Antibody substitutions against a halobacterial output domain

A tyrosine, flanked by a leucine and a glutamate, stands out in an acidic, largely helical site on the target, a Halobacterial output domain-containing protein from Halobacteria. The binder is an antibody Fv. Every structure and effect described here is a prediction, and none rests on a binding measurement.

Target sequence: MTKTDVVTSVVKAVAAQDGVEPAELDLLYEYIDPEILENLCDQEKGDWNFTFQYSDHQVTLTHEGQIFVDGVLHTTSVSTTGE

Starting Fv: VH: EVQLQESGPSLVKPSQTLSLTCSVTGDSMTYNLWSWIRKFPGNKLEYMGYIYNDELIYYHPSLKSRISITRDTSKNQYYLQLNSVTTEDTATYYCASLNRFVWGAGTTVTVSS VL: DIVLTQSPATLSVTPGDSVSLSCRASQSVSNFLHWYQQKSHESPRLLIKYANQLESGIPSRFSGSGSGTDFTLSINSVETEDFGMYFCQQRKKSNITFGGGTKLEIK

Predicted complex (target, then binder):
């Protein structure tokens, strides 16, 4: 995962899944400390997945920088090529 | 040890822009929802909005057309701009960190001719 | 907006009385409901977070209960320093709102 903000990427992925704007979502901080997500994504070793609850969704992050919302892959953390 | 301090004018004329600065000490700007909240005469509190970063910002719908919240991480500061003020914008303005539950001391702004 | 309705608007008591303050939400906020005290010329002071979690440094005579739409702040044996305004706040969504407040005053 790039150094792009994972918190922003998670919020945008869930908003996209629900077809709403980020401001209409539950406040992410109430479900998980943003620092936990940022520190996890700064890790550059191992094969890992991390799953947490955000509102009524299960969000999974992978060591490869993927974000899944209820098992659906979102391409929301890519910054360099416009994907 | 997180401390927040508001600064800016105490008097603003109608139709002008209210600009406030919040200076943050004892913490970095990252991982926080940096907020503005105001208290009207009569003890009514209104949440105005927050900034997490340049891509994740919230504004109260009633203010959305005239509010801007920005930050400068190199100065450890964030800012409120409220355009086209009226006397109804007279209030005590607080900066706050949502996730740390910490408030500044507040600064009273009067909108008057 | 999620409207928070606090009652009563004013509560007059004698030190030593026990009291309950009500906050009702127009729709469910789960447990994302917080209680603040504000005295004249001071910033709000957090008392209870997440409906029932007592903030560090707050006297144990304060407690919170409820979930969803109905919430209560209780003060056992009110002390003279407890007089002031009390506000509830919801943070379920980014559109954060406050209740209108309850003034706790000496009888």
């Amino acid at each position: 995962m790039t150094k792009t903000d994972v918190v922003t990427s998670v919020v945008k992925a869930v908003a996209a899944q629900d077809g709403v704007e980020p401001a209409e979502l539950d406040l992410l901080y109430e479900y998980i400390d943003p620092e936990i997500l940022e520190n996890l994504c700064d890790q550059e070793k191992g094969d890992w997945n991390f799953t947490f609850q955000y509102s009524d969704h299960q969000v999974t992050l992978t060591h490869e920088g993927q974000i899944f919302v209820d098992g659906v892959l979102h391409t929301t953390s890519v910054s360099t090529t416009g994907e | 040890e997180v401390q927040l301090q508001e600064s800016g004018p105490s008097l603003v004329k109608p139709s002008q822009t209210l600009s406030l600065t919040c200076s943050v000490t004892g913490d970095s700007m990252t991982y926080n929802l940096w907020s503005w909240i105001r208290k009207f005469p009569g003890n009514k509190l209104e949440y105005m909005g927050y900034i997490y970063n340049d891509e994740l910002i919230y504004y109260h719908p009633s203010l959305k057309s005239r509010i801007s919240i920005t930050r400068d991480t190199s100065k450890n500061q964030y800012y409120l701009q409220l355009n086209s003020v009226t006397t109804e914008d007279t209030a005590t303005y607080y900066c706050a960190s949502l996730n740390r539950f910490v408030w500044g001391a507040g600064t009273t702004v009067t909108v008057s001719s | 907006d999620i409207v928070l309705t606090q009652s009563p608007a004013t509560l007059s008591v004698t030190p030593g009385d026990s009291v309950s303050l009500s906050c009702r939400a127009s729709q469910s906020v789960s447990n994302f409901l917080h209680w603040y005290q504000q005295k004249s010329h001071e910033s709000p002071r957090l008392l209870i977070k997440y409906a029932n979690q007592l903030e560090s440094g707050i006297p144990s005579r304060f407690s919170g209960s409820g979930s969803g739409t109905d919430f209560t702040l209780s003060i056992n044996s009110v002390e003279t320093e407890d007089f002031g305004m009390y506000f509830c706040q919801q943070r379920k969504k980014s559109n954060i709102t406050f209740g209108g407040g309850t003034k706790l005053e000496i009888k």

Numbering is sequential along each chain. Binder residues are marked VH or VL, and unmarked residues belong to the target. Each variant is compared with the baseline, the best design so far.

1. Problem: VH Tyr31, in CDR-H1, lies against Glu35 and Glu38. What does VH Y31S do? Solution: It is predicted to be helpful and becomes the baseline. The serine keeps contact with Glu35 and hydrogen-bonds to Glu38, while CDR-L3 gains contacts with Ala23, Leu25 and Tyr29. A small hydroxyl side chain probably suits these carboxylates better than a bulky ring.

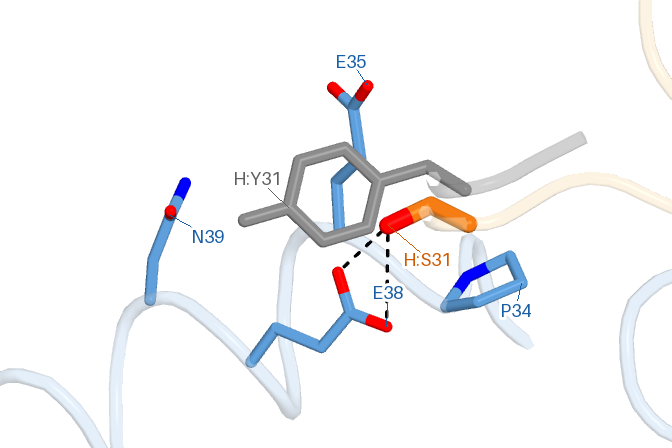
VH Y31S beside Glu35 and Glu38, with the old side chain gray, the new one orange and target residues blue. These views use one predicted model apiece and draw its polar contacts as dashes; a bond that most other predictions lack is treated as absent in the text.

2. Problem: VH Ser31 touches Glu35 and bonds to Glu38, and VL Arg91 in CDR-L3 hydrogen-bonds to Tyr29. How do VH S31T and VL R91S fare together? Solution: The pair is predicted to be harmless, but the baseline stays. The threonine retains the Glu38 bond and meets Val7, and VL Ser91 bonds to Glu30. New CDR-L3 backbone bonds may offset losses in CDR-H2, including a salt bridge to Lys12.

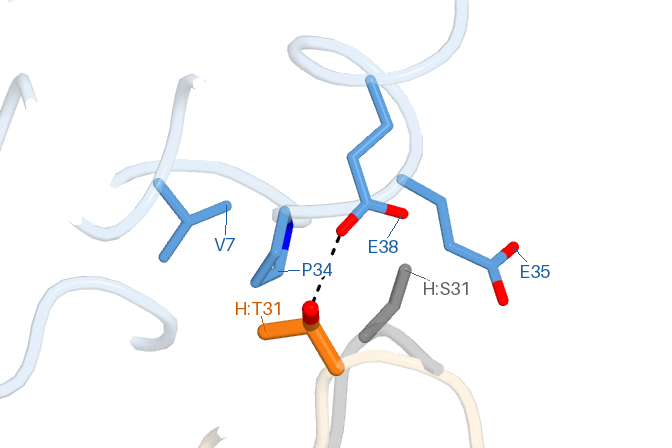
VH S31T with Val7, Glu35 and Glu38.

3. Problem: VH Leu98, in CDR-H3, rests on Tyr29. What follows from VH L98R? Solution: This substitution is predicted to be very harmful. The arginine finds no lasting partner, and VL Arg91 loses its bond to Tyr29. Although the target is acidic, a long, positively charged side chain apparently fits poorly beside this ring.

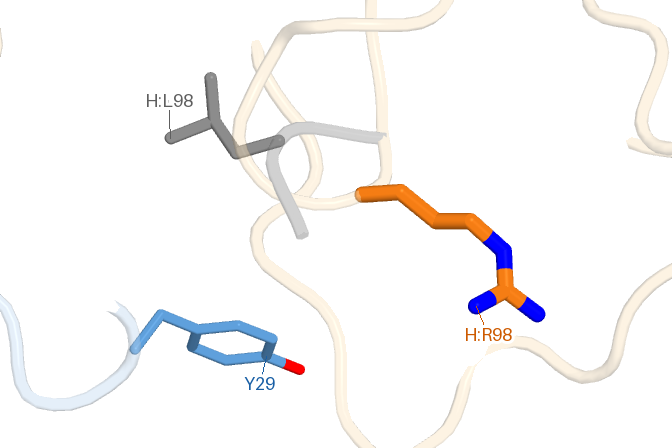
VH L98R near Tyr29.

4. Problem: VL Ser94, in CDR-L3, contacts Ala23. What is the effect of VL S94T? Solution: The added methyl group is predicted to be harmful. The threonine keeps Ala23 and bonds to the Leu25 backbone, but VL Lys93 loses its bond to the Glu24 backbone, VL Arg91 swaps Tyr29 for Glu30, and VH Tyr50 leaves Leu27. Branching may shift the loop at its neighbours' expense.

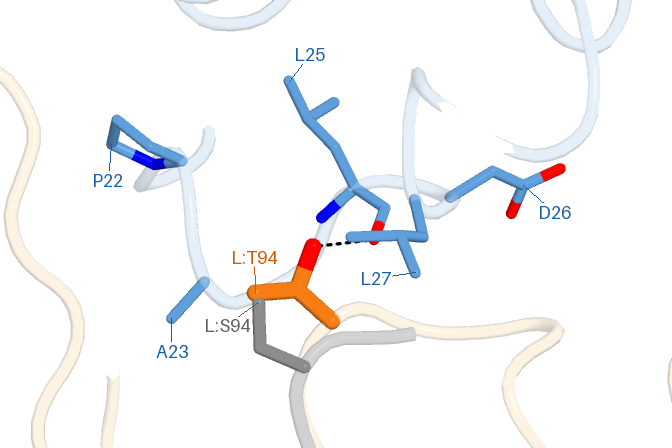
VL S94T with Ala23, Leu25 and Leu27.

5. Problem: VH Tyr58, in CDR-H2, sits against Ala23. How does VH Y58H compare? Solution: The prediction is that it is very harmful. Histidine still reaches Ala23, but VL Lys93 loses hold of Glu24 and Leu25, and VL Arg91 moves from Tyr29 toward Leu27 and Glu30. The smaller, more polar ring may support the adjacent CDR-L3 less well.

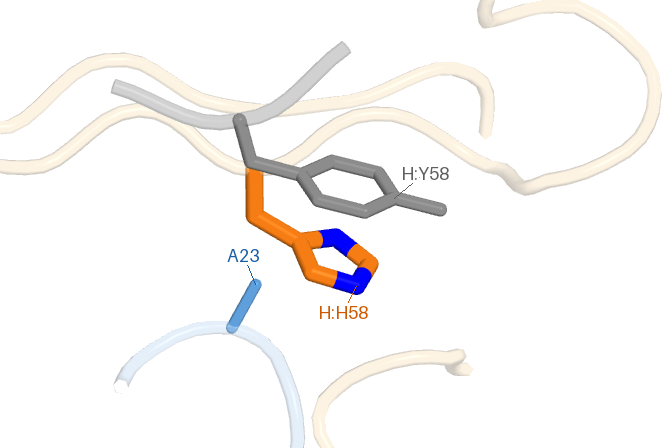
VH Y58H beside Ala23.

6. Problem: VH Tyr52, in CDR-H2, covers Val7 and hydrogen-bonds to Asp5 and Glu38. What happens with VH Y52A? Solution: Removing the ring is predicted to be harmless, and the baseline is retained. The alanine only grazes Tyr29, but VH Ser31 leaves Glu38 to take over Asp5 and Val7, and VH Leu33 reaches Leu27. These neighbours seem to compensate.

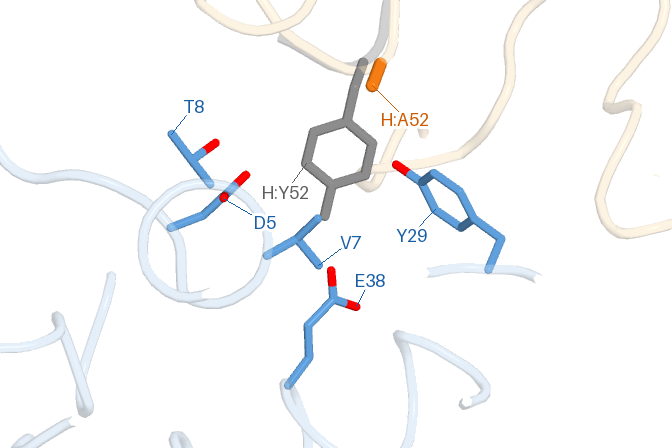
VH Y52A with Asp5, Val7, Tyr29 and Glu38.

7. Problem: VH Leu33, in CDR-H1, touches Tyr29. What does VH L33Y change? Solution: Predicted to be helpful, this variant becomes the baseline. The new ring also lies against Tyr29, while VH Tyr52 gains Pro34 and VH Leu98 gains Leu27. An aromatic side chain probably fills this nonpolar patch more fully, outweighing small losses at Thr8 and Tyr31.

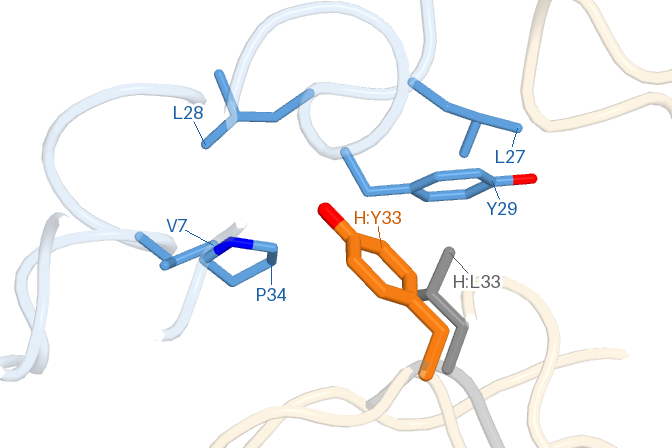
VH L33Y with Leu27, Tyr29 and Pro34.

8. Problem: VL Tyr50, in CDR-L2, both leans on Glu30 and hydrogen-bonds to it. How does VL Y50N fare? Solution: It is predicted to be harmful. Asparagine scarcely reaches Glu30, and VH contacts with Ala23 and Leu27 lapse, although VH Arg100 gains a salt bridge to Asp33. The weaker hold on Glu30 may contribute, but need not be the whole cause.

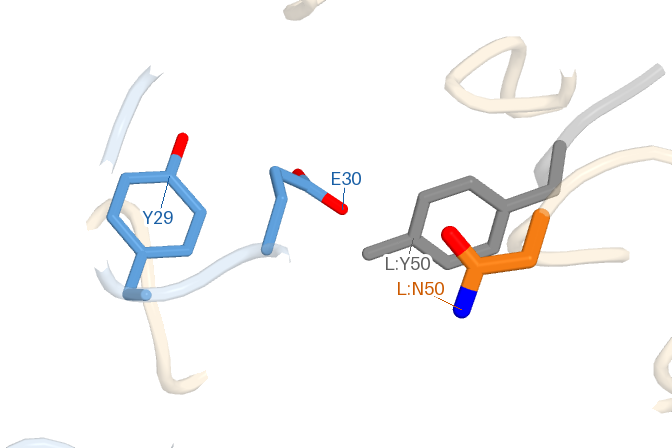
VL Y50N near Tyr29 and Glu30.

9. Problem: VH Leu56, in CDR-H2, meets Val11. What comes of VH L56E? Solution: The charged replacement is predicted to be harmful. Glutamate contacts Val7 instead, and the salt bridge from VH Arg100 to Glu35 disappears, as do CDR-L3 contacts with Leu25 and Tyr29. A carboxylate is probably a poor match for this valine-lined surface.

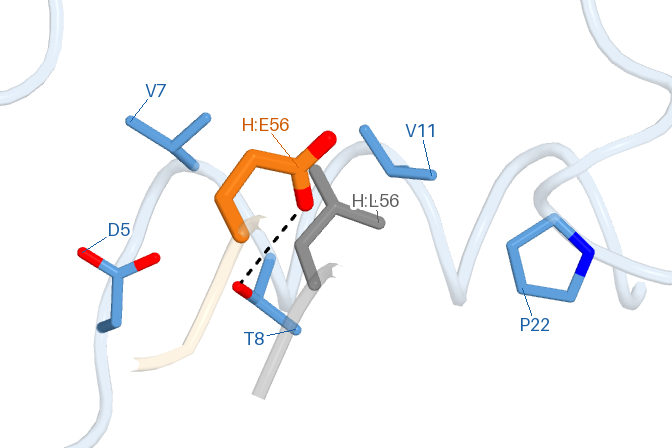
VH L56E with Val7, Thr8 and Val11.

10. Problem: VH Tyr58 contacts Ala23, and VH Leu98 contacts Leu27 and Tyr29. What do VH Y58F and VH L98D do together? Solution: The combination is predicted to be helpful, and both substitutions enter the baseline. The phenylalanine only brushes Ala23 and the aspartate keeps just Tyr29, while VH Asn99 gains Pro34, VH Glu55 gains Thr8 and VL Phe32 regains Tyr31. The benefit may come from this wider resettling, and neither substitution can be credited alone.

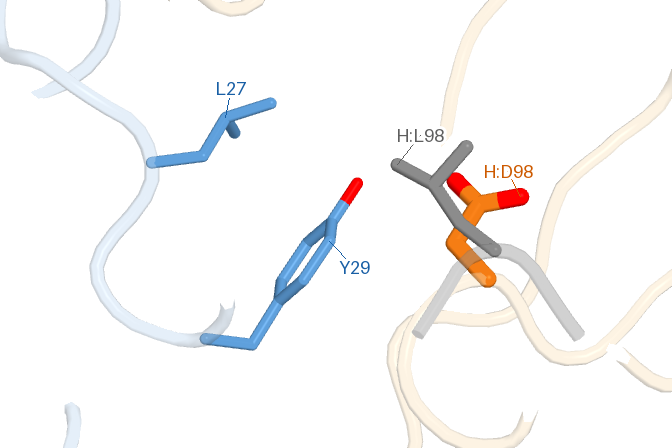
VH L98D with Leu27 and Tyr29.

11. Problem: VH Tyr33 lies on Tyr29 and Pro34, and VH Arg100 in CDR-H3 forms a salt bridge with Glu35. What is the result of VH Y33W with VH R100E? Solution: Together they are predicted to be harmless, leaving the baseline in place. Tryptophan extends the contact to Val7 and Leu28, whereas the glutamate has no stable partner. Broader packing may balance the lost salt bridge.

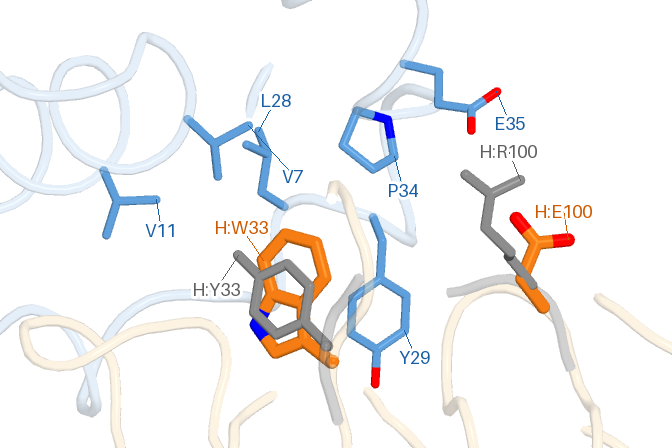
VH Y33W and VH R100E with Val7, Leu28, Tyr29, Pro34 and Glu35.

12. Problem: VH Phe58 makes only a glancing contact with Ala23. How does VH F58L perform? Solution: Leucine is predicted to be harmful here. It sits more firmly on Ala23, yet VL Lys92 and VL Lys93 lose their bonds to the backbone of Leu27 and Glu24. As the histidine variant also suggests, this position may matter more for supporting CDR-L3 than for touching Ala23.

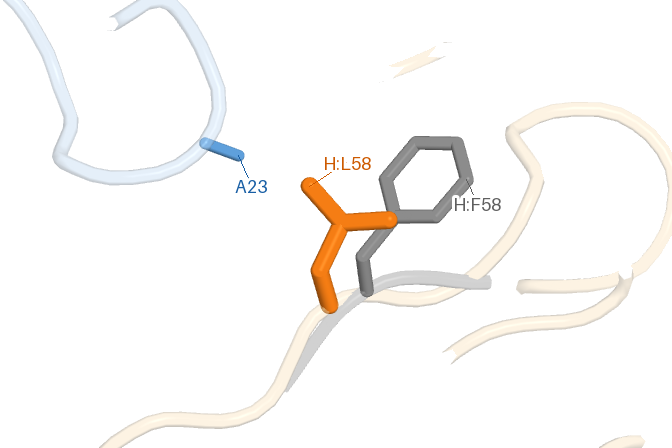
VH F58L beside Ala23.

13. Problem: VH Glu55, in CDR-H2, touches Thr8 and forms a salt bridge with Lys12. What does VH E55Y do? Solution: The exchange is predicted to be harmless, and the baseline stands. Tyrosine hardly reaches either residue, while VH Asn53 picks up a hydrogen bond to Thr8. The salt bridge appears to add little, perhaps because water competes for it.

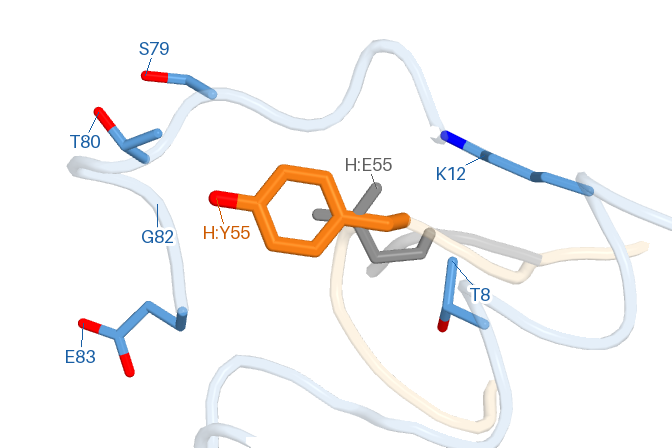
VH E55Y near Thr8 and Lys12.

14. Problem: VL Ile96, in CDR-L3, rests against Leu27. What is the effect of VL I96V? Solution: Shortening the side chain is predicted to be harmless, with no change of baseline. Valine only skims Leu27 and the other contacts persist, so the missing methylene probably contributes little.

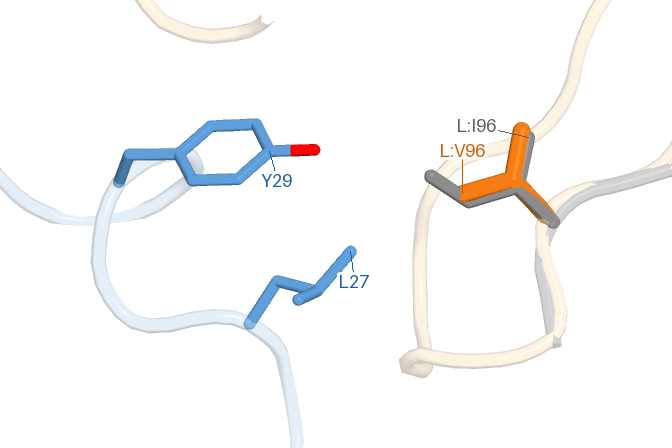
VL I96V with Leu27 and Tyr29.

15. Problem: VL Tyr50 holds Glu30, while VL Lys93 bonds to the Glu24 backbone and pairs with Asp26. What follows from VL Y50G plus VL K93R? Solution: This variant is predicted to be harmless and is not carried forward. Glycine makes no steady contact, and arginine lies along Glu24 and Leu25 without the lysine's polar links. The contacts do not explain why this is tolerated when VL Y50N is not; the arginine or the changed baseline may compensate.

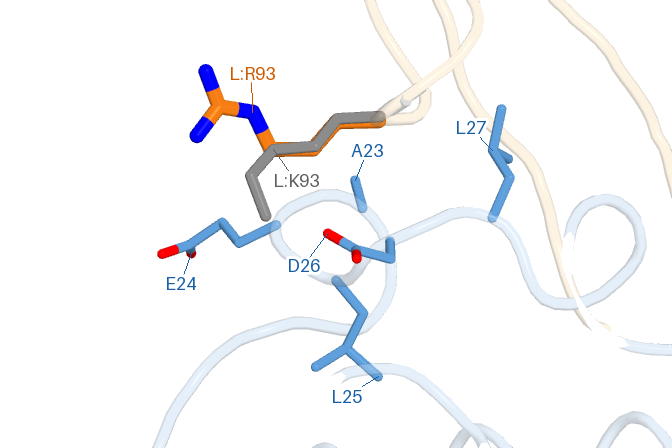
VL K93R with Glu24, Leu25 and Asp26.

16. Problem: VH Phe58 brushes Ala23, and VL Arg91 touches Tyr29 and forms a salt bridge with Glu30. How do VH F58M and VL R91D fare? Solution: The two together are predicted to be harmful. Methionine contacts Ala23. The aspartate bonds to Tyr29 but puts a negative charge close to Glu30, which loses its bond from VL His34. Repulsion and loss of the aromatic ring are both plausible causes.

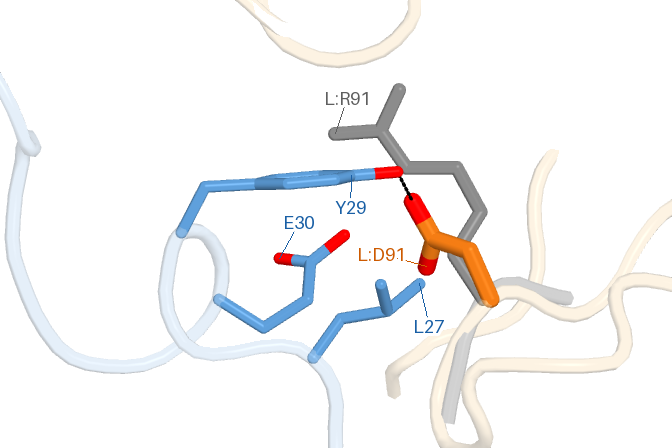
VL R91D with Leu27, Tyr29 and Glu30.

17. Problem: VH Ser31 hydrogen-bonds to Glu38, and VH Tyr33 spans Tyr29 and Pro34. What happens with VH S31R and VH Y33L? Solution: The pair is predicted to be very harmful. Arginine touches Glu35 without forming a salt bridge, and the Glu38 bond is gone. Leucine keeps Tyr29, but both it and VH Asn99 are out of contact with Pro34. Each substitution removes a feature of an earlier improvement, so both may contribute.

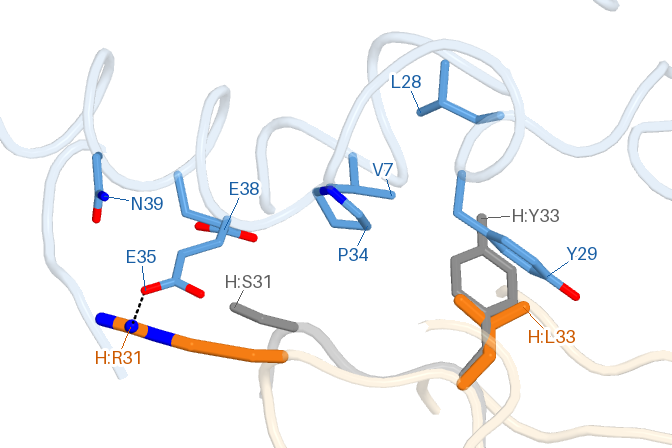
VH S31R and VH Y33L with Tyr29, Pro34, Glu35 and Glu38.

The best design overall is variant 10, which carries VH Y31S, L33Y, Y58F and L98D with an unchanged VL. It is predicted to be far better than the start, and its interface is modelled with confidence.

Final Fv: VH: EVQLQESGPSLVKPSQTLSLTCSVTGDSMTSNYWSWIRKFPGNKLEYMGYIYNDELIFYHPSLKSRISITRDTSKNQYYLQLNSVTTEDTATYYCASDNRFVWGAGTTVTVSS VL: DIVLTQSPATLSVTPGDSVSLSCRASQSVSNFLHWYQQKSHESPRLLIKYANQLESGIPSRFSGSGSGTDFTLSINSVETEDFGMYFCQQRKKSNITFGGGTKLEIK

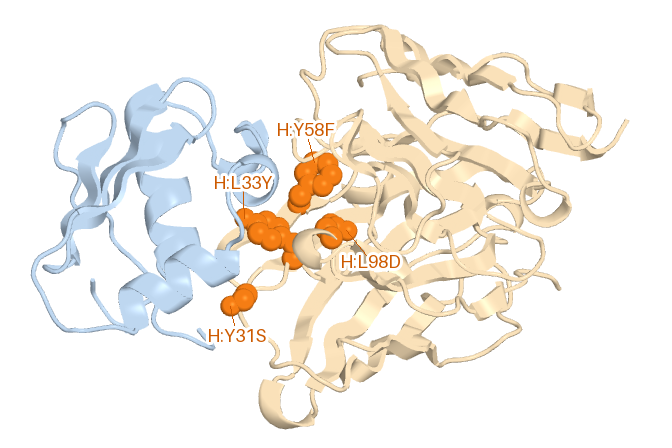
The final complex, with the target pale blue, the binder pale orange and side chains that differ from the start as orange spheres.

Against this target, the predictions favor an aromatic side chain at VH position 33, over Tyr29 and Pro34, and a small hydroxyl side chain at VH 31, near Glu38. They prefer leucine to glutamate at VH 56, against Val11, and tyrosine or phenylalanine at VH 58. Aspartate at VH 98, beside Tyr29, is supported only together with phenylalanine at VH 58.

In the favored model, VL Lys92 and VL Lys93 pair with Asp26, CDR-L3 bonds to the backbone of Ala23, Glu24 and Leu27, and VL His34, VL Tyr50 and VL Arg91 surround Glu30. VH 52, VH 55 and VL 96 appear more forgiving.

The predictions argue against arginine at VH 98, histidine or leucine at VH 58, asparagine at VL 50 and threonine at VL 94. Arginine at VH 31, methionine at VH 58 and aspartate at VL 91 are also suspect, though each appears only in a pair. Despite the target's acidity, added positive charge brings no predicted gain in these variants, so the predictions favor fitting each side chain to its immediate neighbours.